# Designing a minibinder against WcaF

A tryptophan, the first of an adjacent pair, ends a short strand in WcaF, a putative colanic acid biosynthesis acetyltransferase from Pseudomonadota. This strand and its nearby loops form the site for a 64-residue minibinder. All structures and outcomes here are computed, not measured.

Target sequence: MLKRFGAQIHPTAIVRGSVRIWWPGNLVMGQHASMGPGVLCYNVANVTLGDFSIVSQRAHLCTGTHDVDDEDFPLVSLPITIQANAWIAAEAFVGPGVAVGEGAVLGARAVAARTLLPWTIYVGNPAKPVRLRHAAGTV

Starting binder: SYYYAEKDDDGNVEASLYDEDYGYSVSFYFNEDFDPDDFEAGFDDDLDRYYARMGDDAFYFRRQ

Co-folded model of the target and the binder:
Amino acid sequence: MLKRFGAQIHPTAIVRGSVRIWWPGNLVMGQHASMGPGVLCYNVANVTLGDFSIVSQRAHLCTGTHDVDDEDFPLVSLPITIQANAWIAAEAFVGPGVAVGEGAVLGARAVAARTLLPWTIYVGNPAKPVRLRHAAGTV
Amino acid sequence: SYYYAEKDDDGNVEASLYDEDYGYSVSFYFNEDFDPDDFEAGFDDDLDRYYARMGDDAFYFRRQ
Repeated sequence: MLKRFGAQIHPTAIVRGSVRIWWPGNLVMGQHASMGPGVLCYNVANVTLGDFSIVSQRAHLCTGTHDVDDEDFPLVSLPITIQANAWIAAEAFVGPGVAVGEGAVLGARAVAARTLLPWTIYVGNPAKPVRLRHAAGTV
Repeated sequence: SYYYAEKDDDGNVEASLYDEDYGYSVSFYFNEDFDPDDFEAGFDDDLDRYYARMGDDAFYFRRQ
């Protein structure tokens, strides 16, 4: 019997209602990772949620874009990694290829188009760092 | 628990697991290579988990 996907989505992980997942085989969720209601997981490339990471309601994890400089407008997909203890707040957008560092916070409705540093709080569109996260040295 | 899977106008497949008694749902999307008849979902009483099977693959979810 093939191993069921417990290793891919950890048994303690939580997927809330109205979540939409593209290519479920491309999704990994660690211990106690969570997706809030209405999260859109557009994972045509891999999406990995680390242990204790939180993706809040209606956030958008978008691994795909189109190459606007190519006349055929081809799909270009790049993976998203959300490291342990990171928090993607409500209605935020994480773009293709973004790595969200351990303990980083992406504020509500913020737009991340580039890698976010660990234990750092980002807000806005484009997302910019506004401060370090408290208790960063104790984890 | 209820489920459905069906092709859209572009040939892609939307499949959903839902449980009206607990207000739970999750949707999955596949390209035209996926057969909607390979999707099945429900609640596994032994595991205390929702499950979604898609061909040889399965996902398990906690009920809140």

Initially, the binder's third strand pairs with target residues S18 to W23, while its sixth strand touches target F5, I9, V15 and P24. Each variant mutates the running best, beginning with this design. Residues belong to the binder unless marked as the target's.

## F28Y + D57A + R62K

Would F28Y + D57A + R62K outcompete the running best?

Prediction: No, it would plausibly lose badly, and no reliable complex emerges. F28 rests against target I21 and P24, a greasy patch that may not suit a hydroxyl. D57's contact with target F5 and R62's hydrogen bond to target T12 are also at stake, so the cause is unresolved.

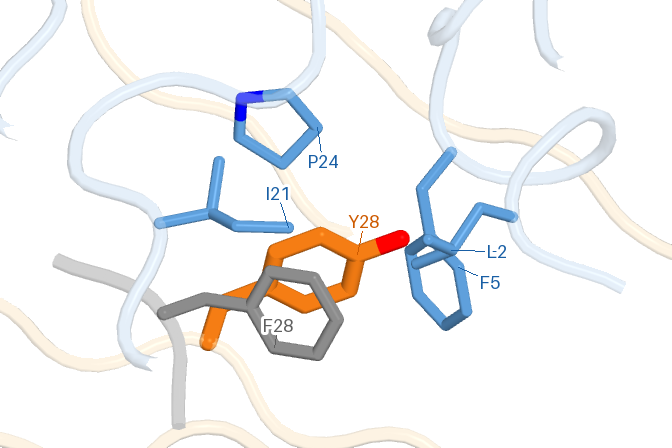
F28Y near target F5, I21 and P24, with the old side chain gray, the new one orange and target residues blue. These views use one predicted model apiece and draw its polar contacts as dashes; only those that persist from model to model count as bonds in the text.

## Y24G + Y29W + Q64E

Would Y24G + Y29W + Q64E hurt binding?

Prediction: Yes, severely, leaving no dependable pose. Glycine removes the side chain that hydrogen-bonds to target V15's backbone and lies against target R16. Tryptophan adds bulk where Y29 meets target R20 and W22. Either could matter more than the peripheral Q64.

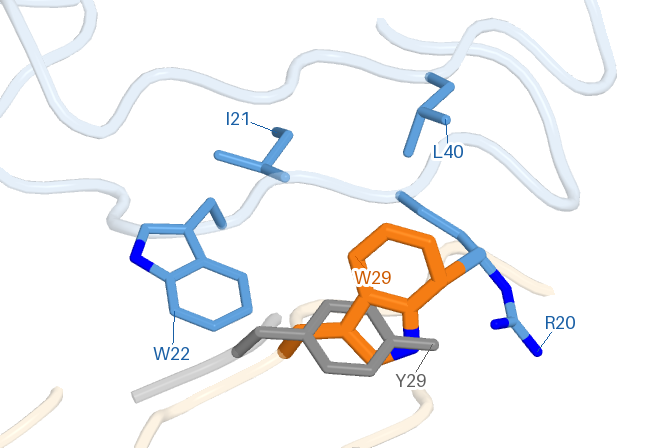
Y29W beside target R20, I21, W22 and L40.

## Y29F + R62K

Is Y29F + R62K neutral for binding?

Prediction: Yes, about neutral. F29 loses the hydrogen bond to target R20 and the backbone bond to target W23, but reaches target L40 and Y42. K62 only grazes the loop that arginine bonded to. Gains may offset losses, and the starting design stays.

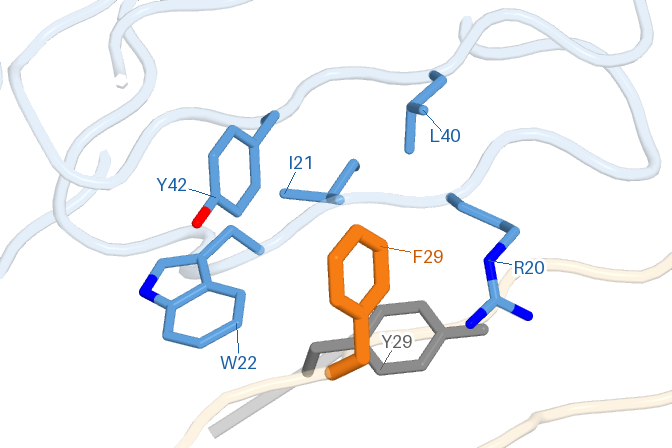
Y29F among target R20, W22, L40 and Y42.

## Y24F + D56N

Would Y24F + D56N outcompete the running best?

Prediction: Plausibly not; they look evenly matched. Without the hydroxyl, F24 cannot bond to target V15 and only skims that loop, while N56 brushes target R4. That hydrogen bond seems dispensable with the ring retained. Neither mutation is kept.

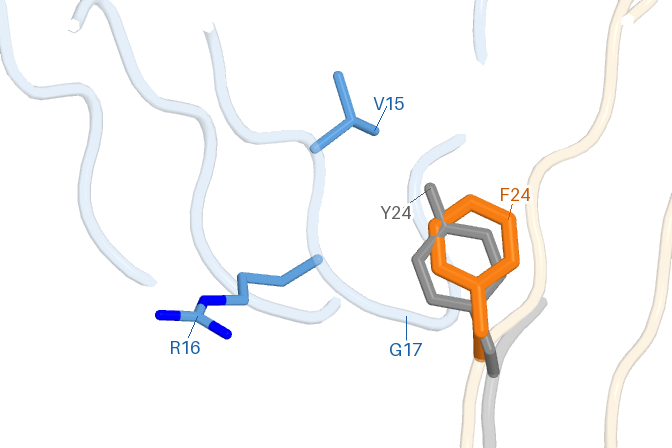
Y24F near target V15, R16 and G17.

## Y24K + Y29F

Would Y24K + Y29F weaken the interaction?

Prediction: Yes, greatly, and the model cannot place the binder confidently. Y29F was tolerated alongside R62K, so suspicion falls on Y24K, which replaces a ring with a positive charge beside positive target R16.

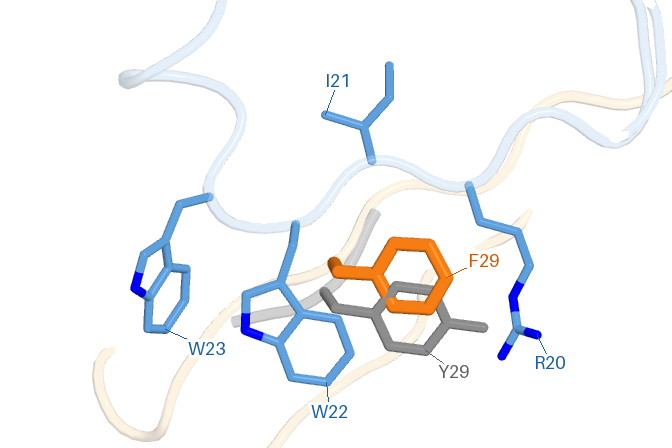
Y29F, overlaid on the earlier pose, near target R20 to W23.

## F28Y + N31G + D57E

Is F28Y + N31G + D57E a neutral change?

Prediction: No, it is highly detrimental, with no credible pose. N31G removes a side chain touching target W23, and D57E lengthens one touching target F5. A second failure containing F28Y hints, without proof, that target I21 and P24 prefer a nonpolar neighbor.

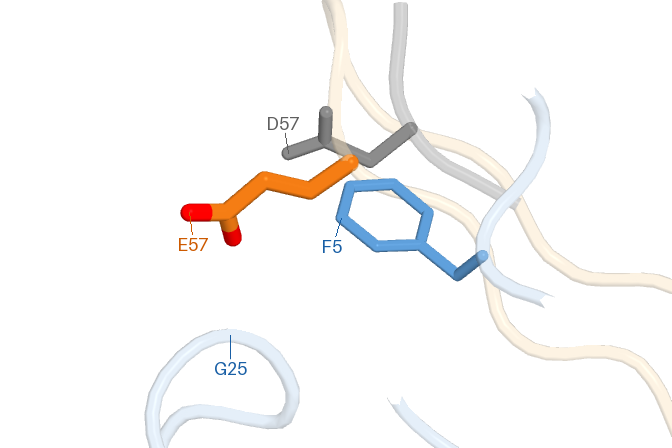
D57E, overlaid on the earlier pose, near target F5 and G25.

## Y29N + F61Y + R62E

Would Y29N + F61Y + R62E beat the running best?

Prediction: No, it should fall far behind, without a trustworthy complex. Asparagine offers target W22 little nonpolar surface, and F61Y adds a hydroxyl near target V15. Glutamate cannot donate arginine's hydrogen bond to target T12's backbone. Any of these could contribute.

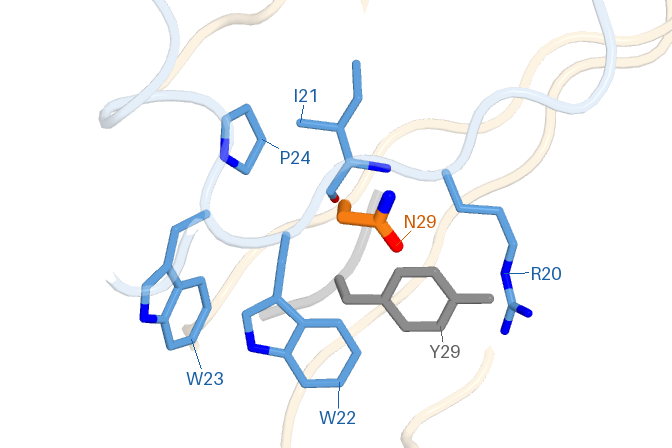
Y29N, overlaid on the earlier pose, near target R20 to P24.

## Y24H + R62W

Would Y24H + R62W hurt how the binder sticks?

Prediction: Yes, badly, and its placement becomes uncertain. Histidine offers target R16 a smaller, more polar ring. Tryptophan may fit poorly where flexible R62 reaches target T12 and I14.

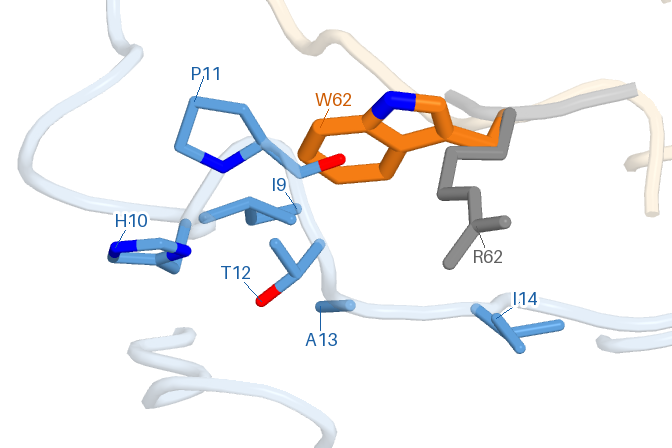
R62W, overlaid on the earlier pose, beside target I9 to I14.

## S25L + F30E + D57W

Is S25L + F30E + D57W neutral as far as binding goes?

Prediction: No, it is very harmful, yielding no convincing pose. F30E puts a charge where a ring covered target P24, which is probably costly. The others add bulk where S25 pairs with target S18 and where D57 meets target F5.

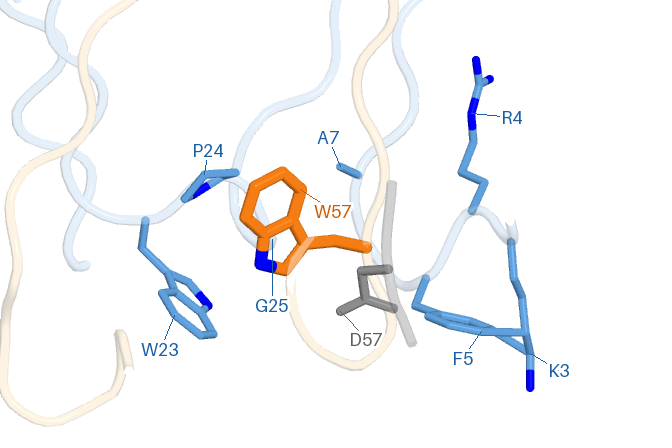
D57W near target K3, F5, W23 and P24.

## G23D + Y29I + F43Y

Would G23D + Y29I + F43Y outcompete the running best?

Prediction: Yes, plausibly by a wide margin, and it becomes the running best. I29 gives up tyrosine's contacts with target R20 but still packs against target W22 and keeps backbone bonds to target I21 and W23. R62 gains backbone bonds to target A13 and V15.

Isoleucine's branched side chain favors strands and may steady the pairing. D23 and Y43 make no lasting target contact, but could help indirectly.

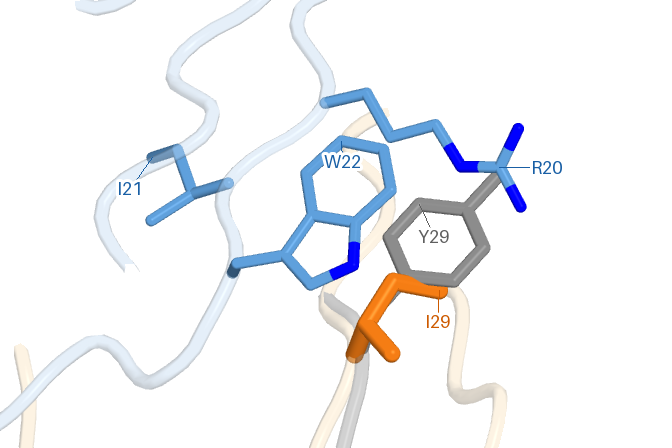
Y29I beside target R20, I21 and W22.

## I29Y + N31P + A58V

Would I29Y + N31P + A58V hurt binding?

Prediction: Yes, plainly, so it is discarded. Restoring tyrosine shifts a backbone bond from target W23 to W22, and R62 loses its new backbone bonds. P31 still touches target W23, while V58 loses alanine's faint contact with target F5 and G6. This fits a preference for I29 without isolating it.

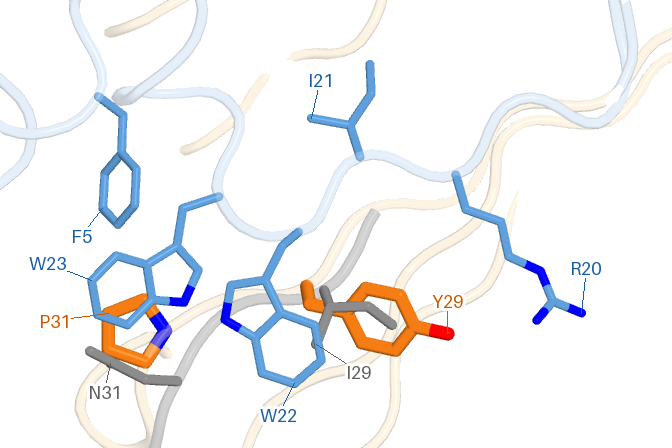
I29Y + N31P near target F5, R20, W22 and W23.

## S25L + F30N

Is S25L + F30N a neutral change?

Prediction: No, it is strongly detrimental, and no reliable pose remains. Again a polar group replaces the ring against target P24. Because both F30 variants also carry S25L, crowding near target S18 is an equally possible explanation.

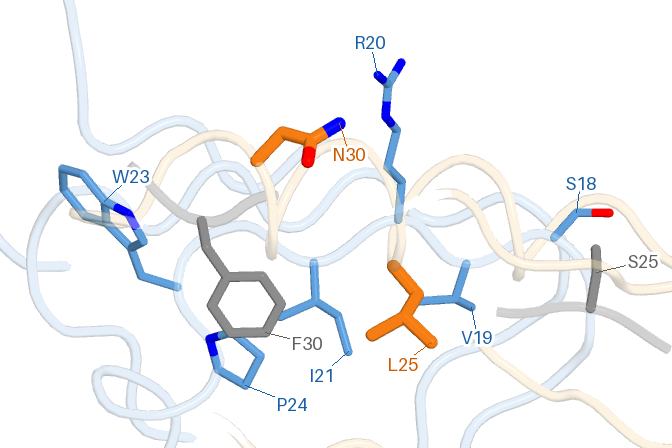
S25L + F30N, overlaid on the earlier pose, near target S18, V19, W23 and P24.

## S27T + Q64D

Would S27T + Q64D outcompete the running best?

Prediction: Yes, plausibly by a clear margin, and both mutations carry forward. The contacts do not explain it. T27 keeps serine's backbone bonds to target V19 and I21 and its packing against target R20, while D64 still only grazes target I14 and R16. Threonine's strand preference or aspartate's attraction to arginine may help.

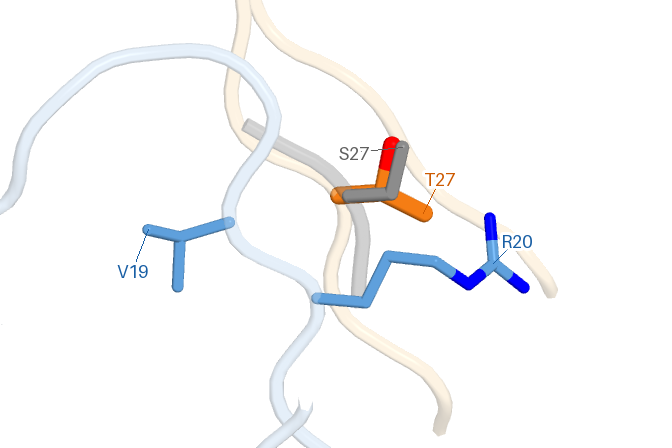
S27T beside target V19 and R20.

## Y4S + L17I + R49M

Would Y4S + L17I + R49M weaken binding?

Prediction: No, it should help, and this becomes the running best. M49 gives up arginine's hydrogen bond to target P11's backbone but still lies against that proline, whose ring suits a nonpolar partner. Elsewhere, I29, F34 and F59 gain contacts with target R20, F5 and G6, respectively. S4 and I17 have no steady target contact, though they may adjust the fold.

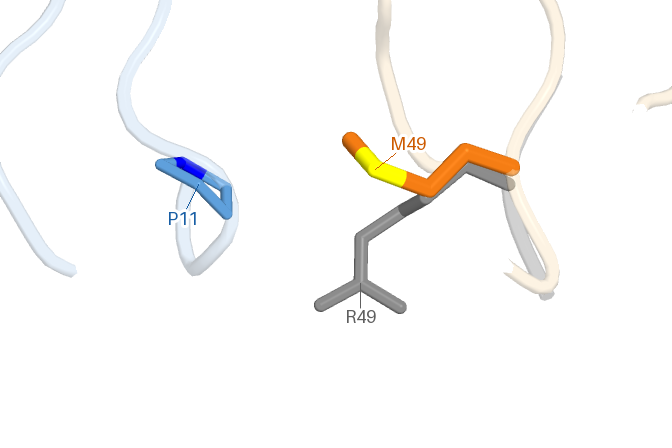
R49M against target P11.

## V26M + D57E + R62F

Is V26M + D57E + R62F neutral for binding?

Prediction: No, it is very damaging, with no dependable complex. Methionine may crowd target V15, where valine fits. Glutamate may overshoot the hydrogen bonds D57 now makes to the backbone of target F5 and G6. Phenylalanine cannot replace R62's bond to target P11's backbone.

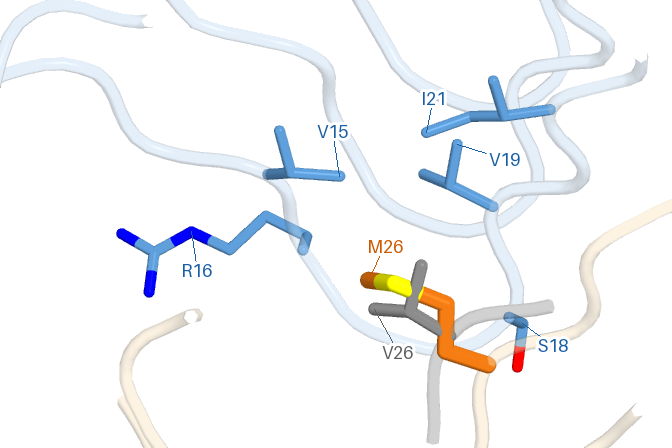
V26M near target V15, R16, V19 and I21.

## K7R + N31P

Would K7R + N31P beat the running best?

Prediction: Yes, plausibly it would, and both are kept. P31 retains the contact with target W23 and adds target K3, although I29 loses target R20 and F61 loses target V15. Proline may stiffen the loop after the third strand, and R7 has no steady target contact. The earlier loss involving N31P may therefore reflect its companion mutations or its background.

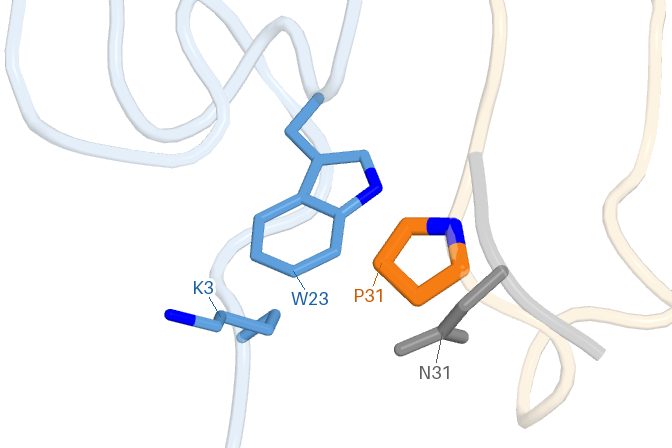
N31P beside target K3 and W23.

## E14Y + R62I

Would E14Y + R62I hurt binding?

Prediction: Yes, greatly. Tyrosine removes E14's salt bridge with target R20, and T27 loses its packing against that arginine too. I62 merely skims target P11 to A13, without R62's bonds to target P11 and V15. Two polar anchors disappear together, so their costs cannot be separated.

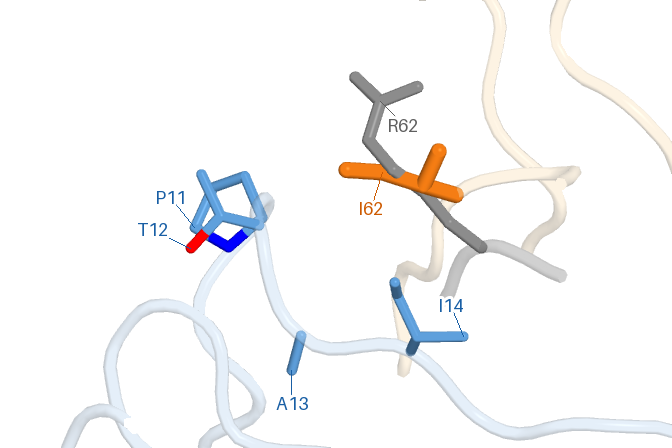
R62I near target P11, T12, A13 and I14.

## Y24S + I29M + Y60L

Is Y24S + I29M + Y60L a neutral change?

Prediction: No, it is strongly detrimental. S24 touches target G17 but loses tyrosine's hold on target V15 and R16. M29 shifts a backbone bond from target W23 to W22, as restored tyrosine did, and nearby contacts with target K3 and F5 are lost. L60, like Y60, hardly reaches target I9, so the first two mutations look likelier causes.

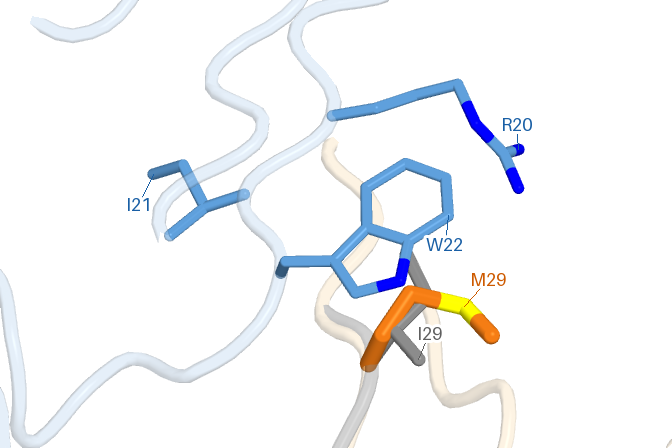
I29M beside target R20, I21 and W22.

## F39K + F59R + R62F

Would F39K + F59R + R62F outcompete the running best?

Prediction: No, it would plausibly lose heavily, with no credible pose. F39 packs against target F5, and F59 against target F5, G6, A7 and P24. Two positive charges probably disrupt this nonpolar cluster, which also lies near target K3 and R4. R62F again removes a hydrogen-bonding side chain.

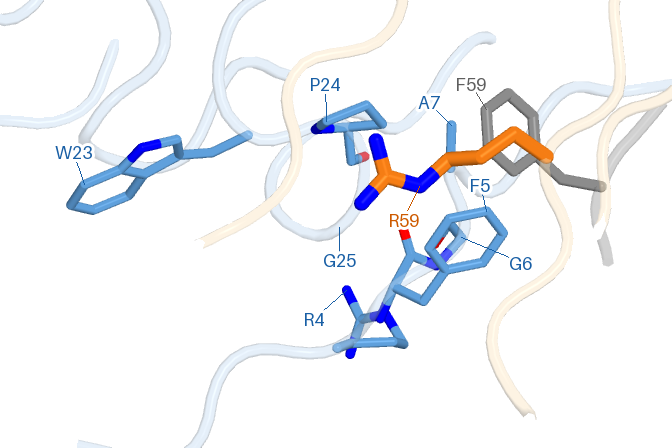
F59R, overlaid on the earlier pose, near target R4, F5, A7 and P24.

## What this target wants

The overall best is the K7R + N31P variant, which also carries Y4S + L17I + G23D + S27T + Y29I + F43Y + R49M + Q64D. It is predicted to bind far better than the start, with a confidently modelled interface.

Final binder: SYYSAERDDDGNVEASIYDEDYDYSVTFIFPEDFDPDDFEAGYDDDLDMYYARMGDDAFYFRRD

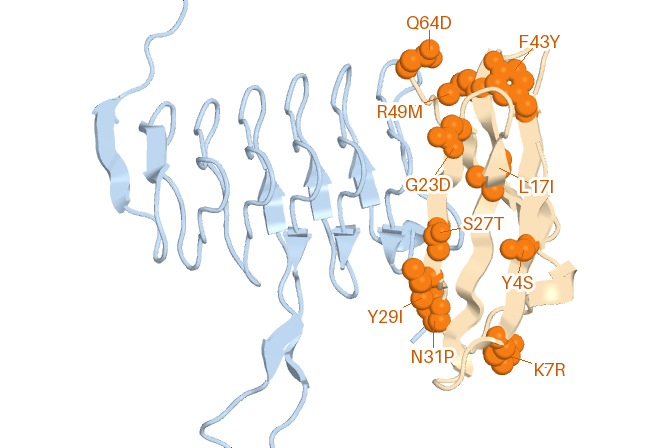
The whole final complex, with the target pale blue, the binder pale orange and side chains that differ from the start as orange spheres.

The predictions favor a binder strand paired with target S18 to W23, with small S25 and branched V26, T27 and I29. They favor a nonpolar cluster of F28, F30, F34, F39 and F59 around target F5, I21 and P24, flanked by P31 against target W23 and M49 against target P11. Position 24 seems to need a tyrosine or phenylalanine ring near target R16. The favored polar partners are E14 for target R20, D57 beside target F5, and R62 along the loop from target P11 to V15, where lysine was tolerated in one variant.

The predictions argue against polar or charged groups in the nonpolar cluster, extra bulk at positions 25, 26 and 57, and acidic or hydrophobic residues at 62. Because every variant combines mutations, each single-position preference remains an inference.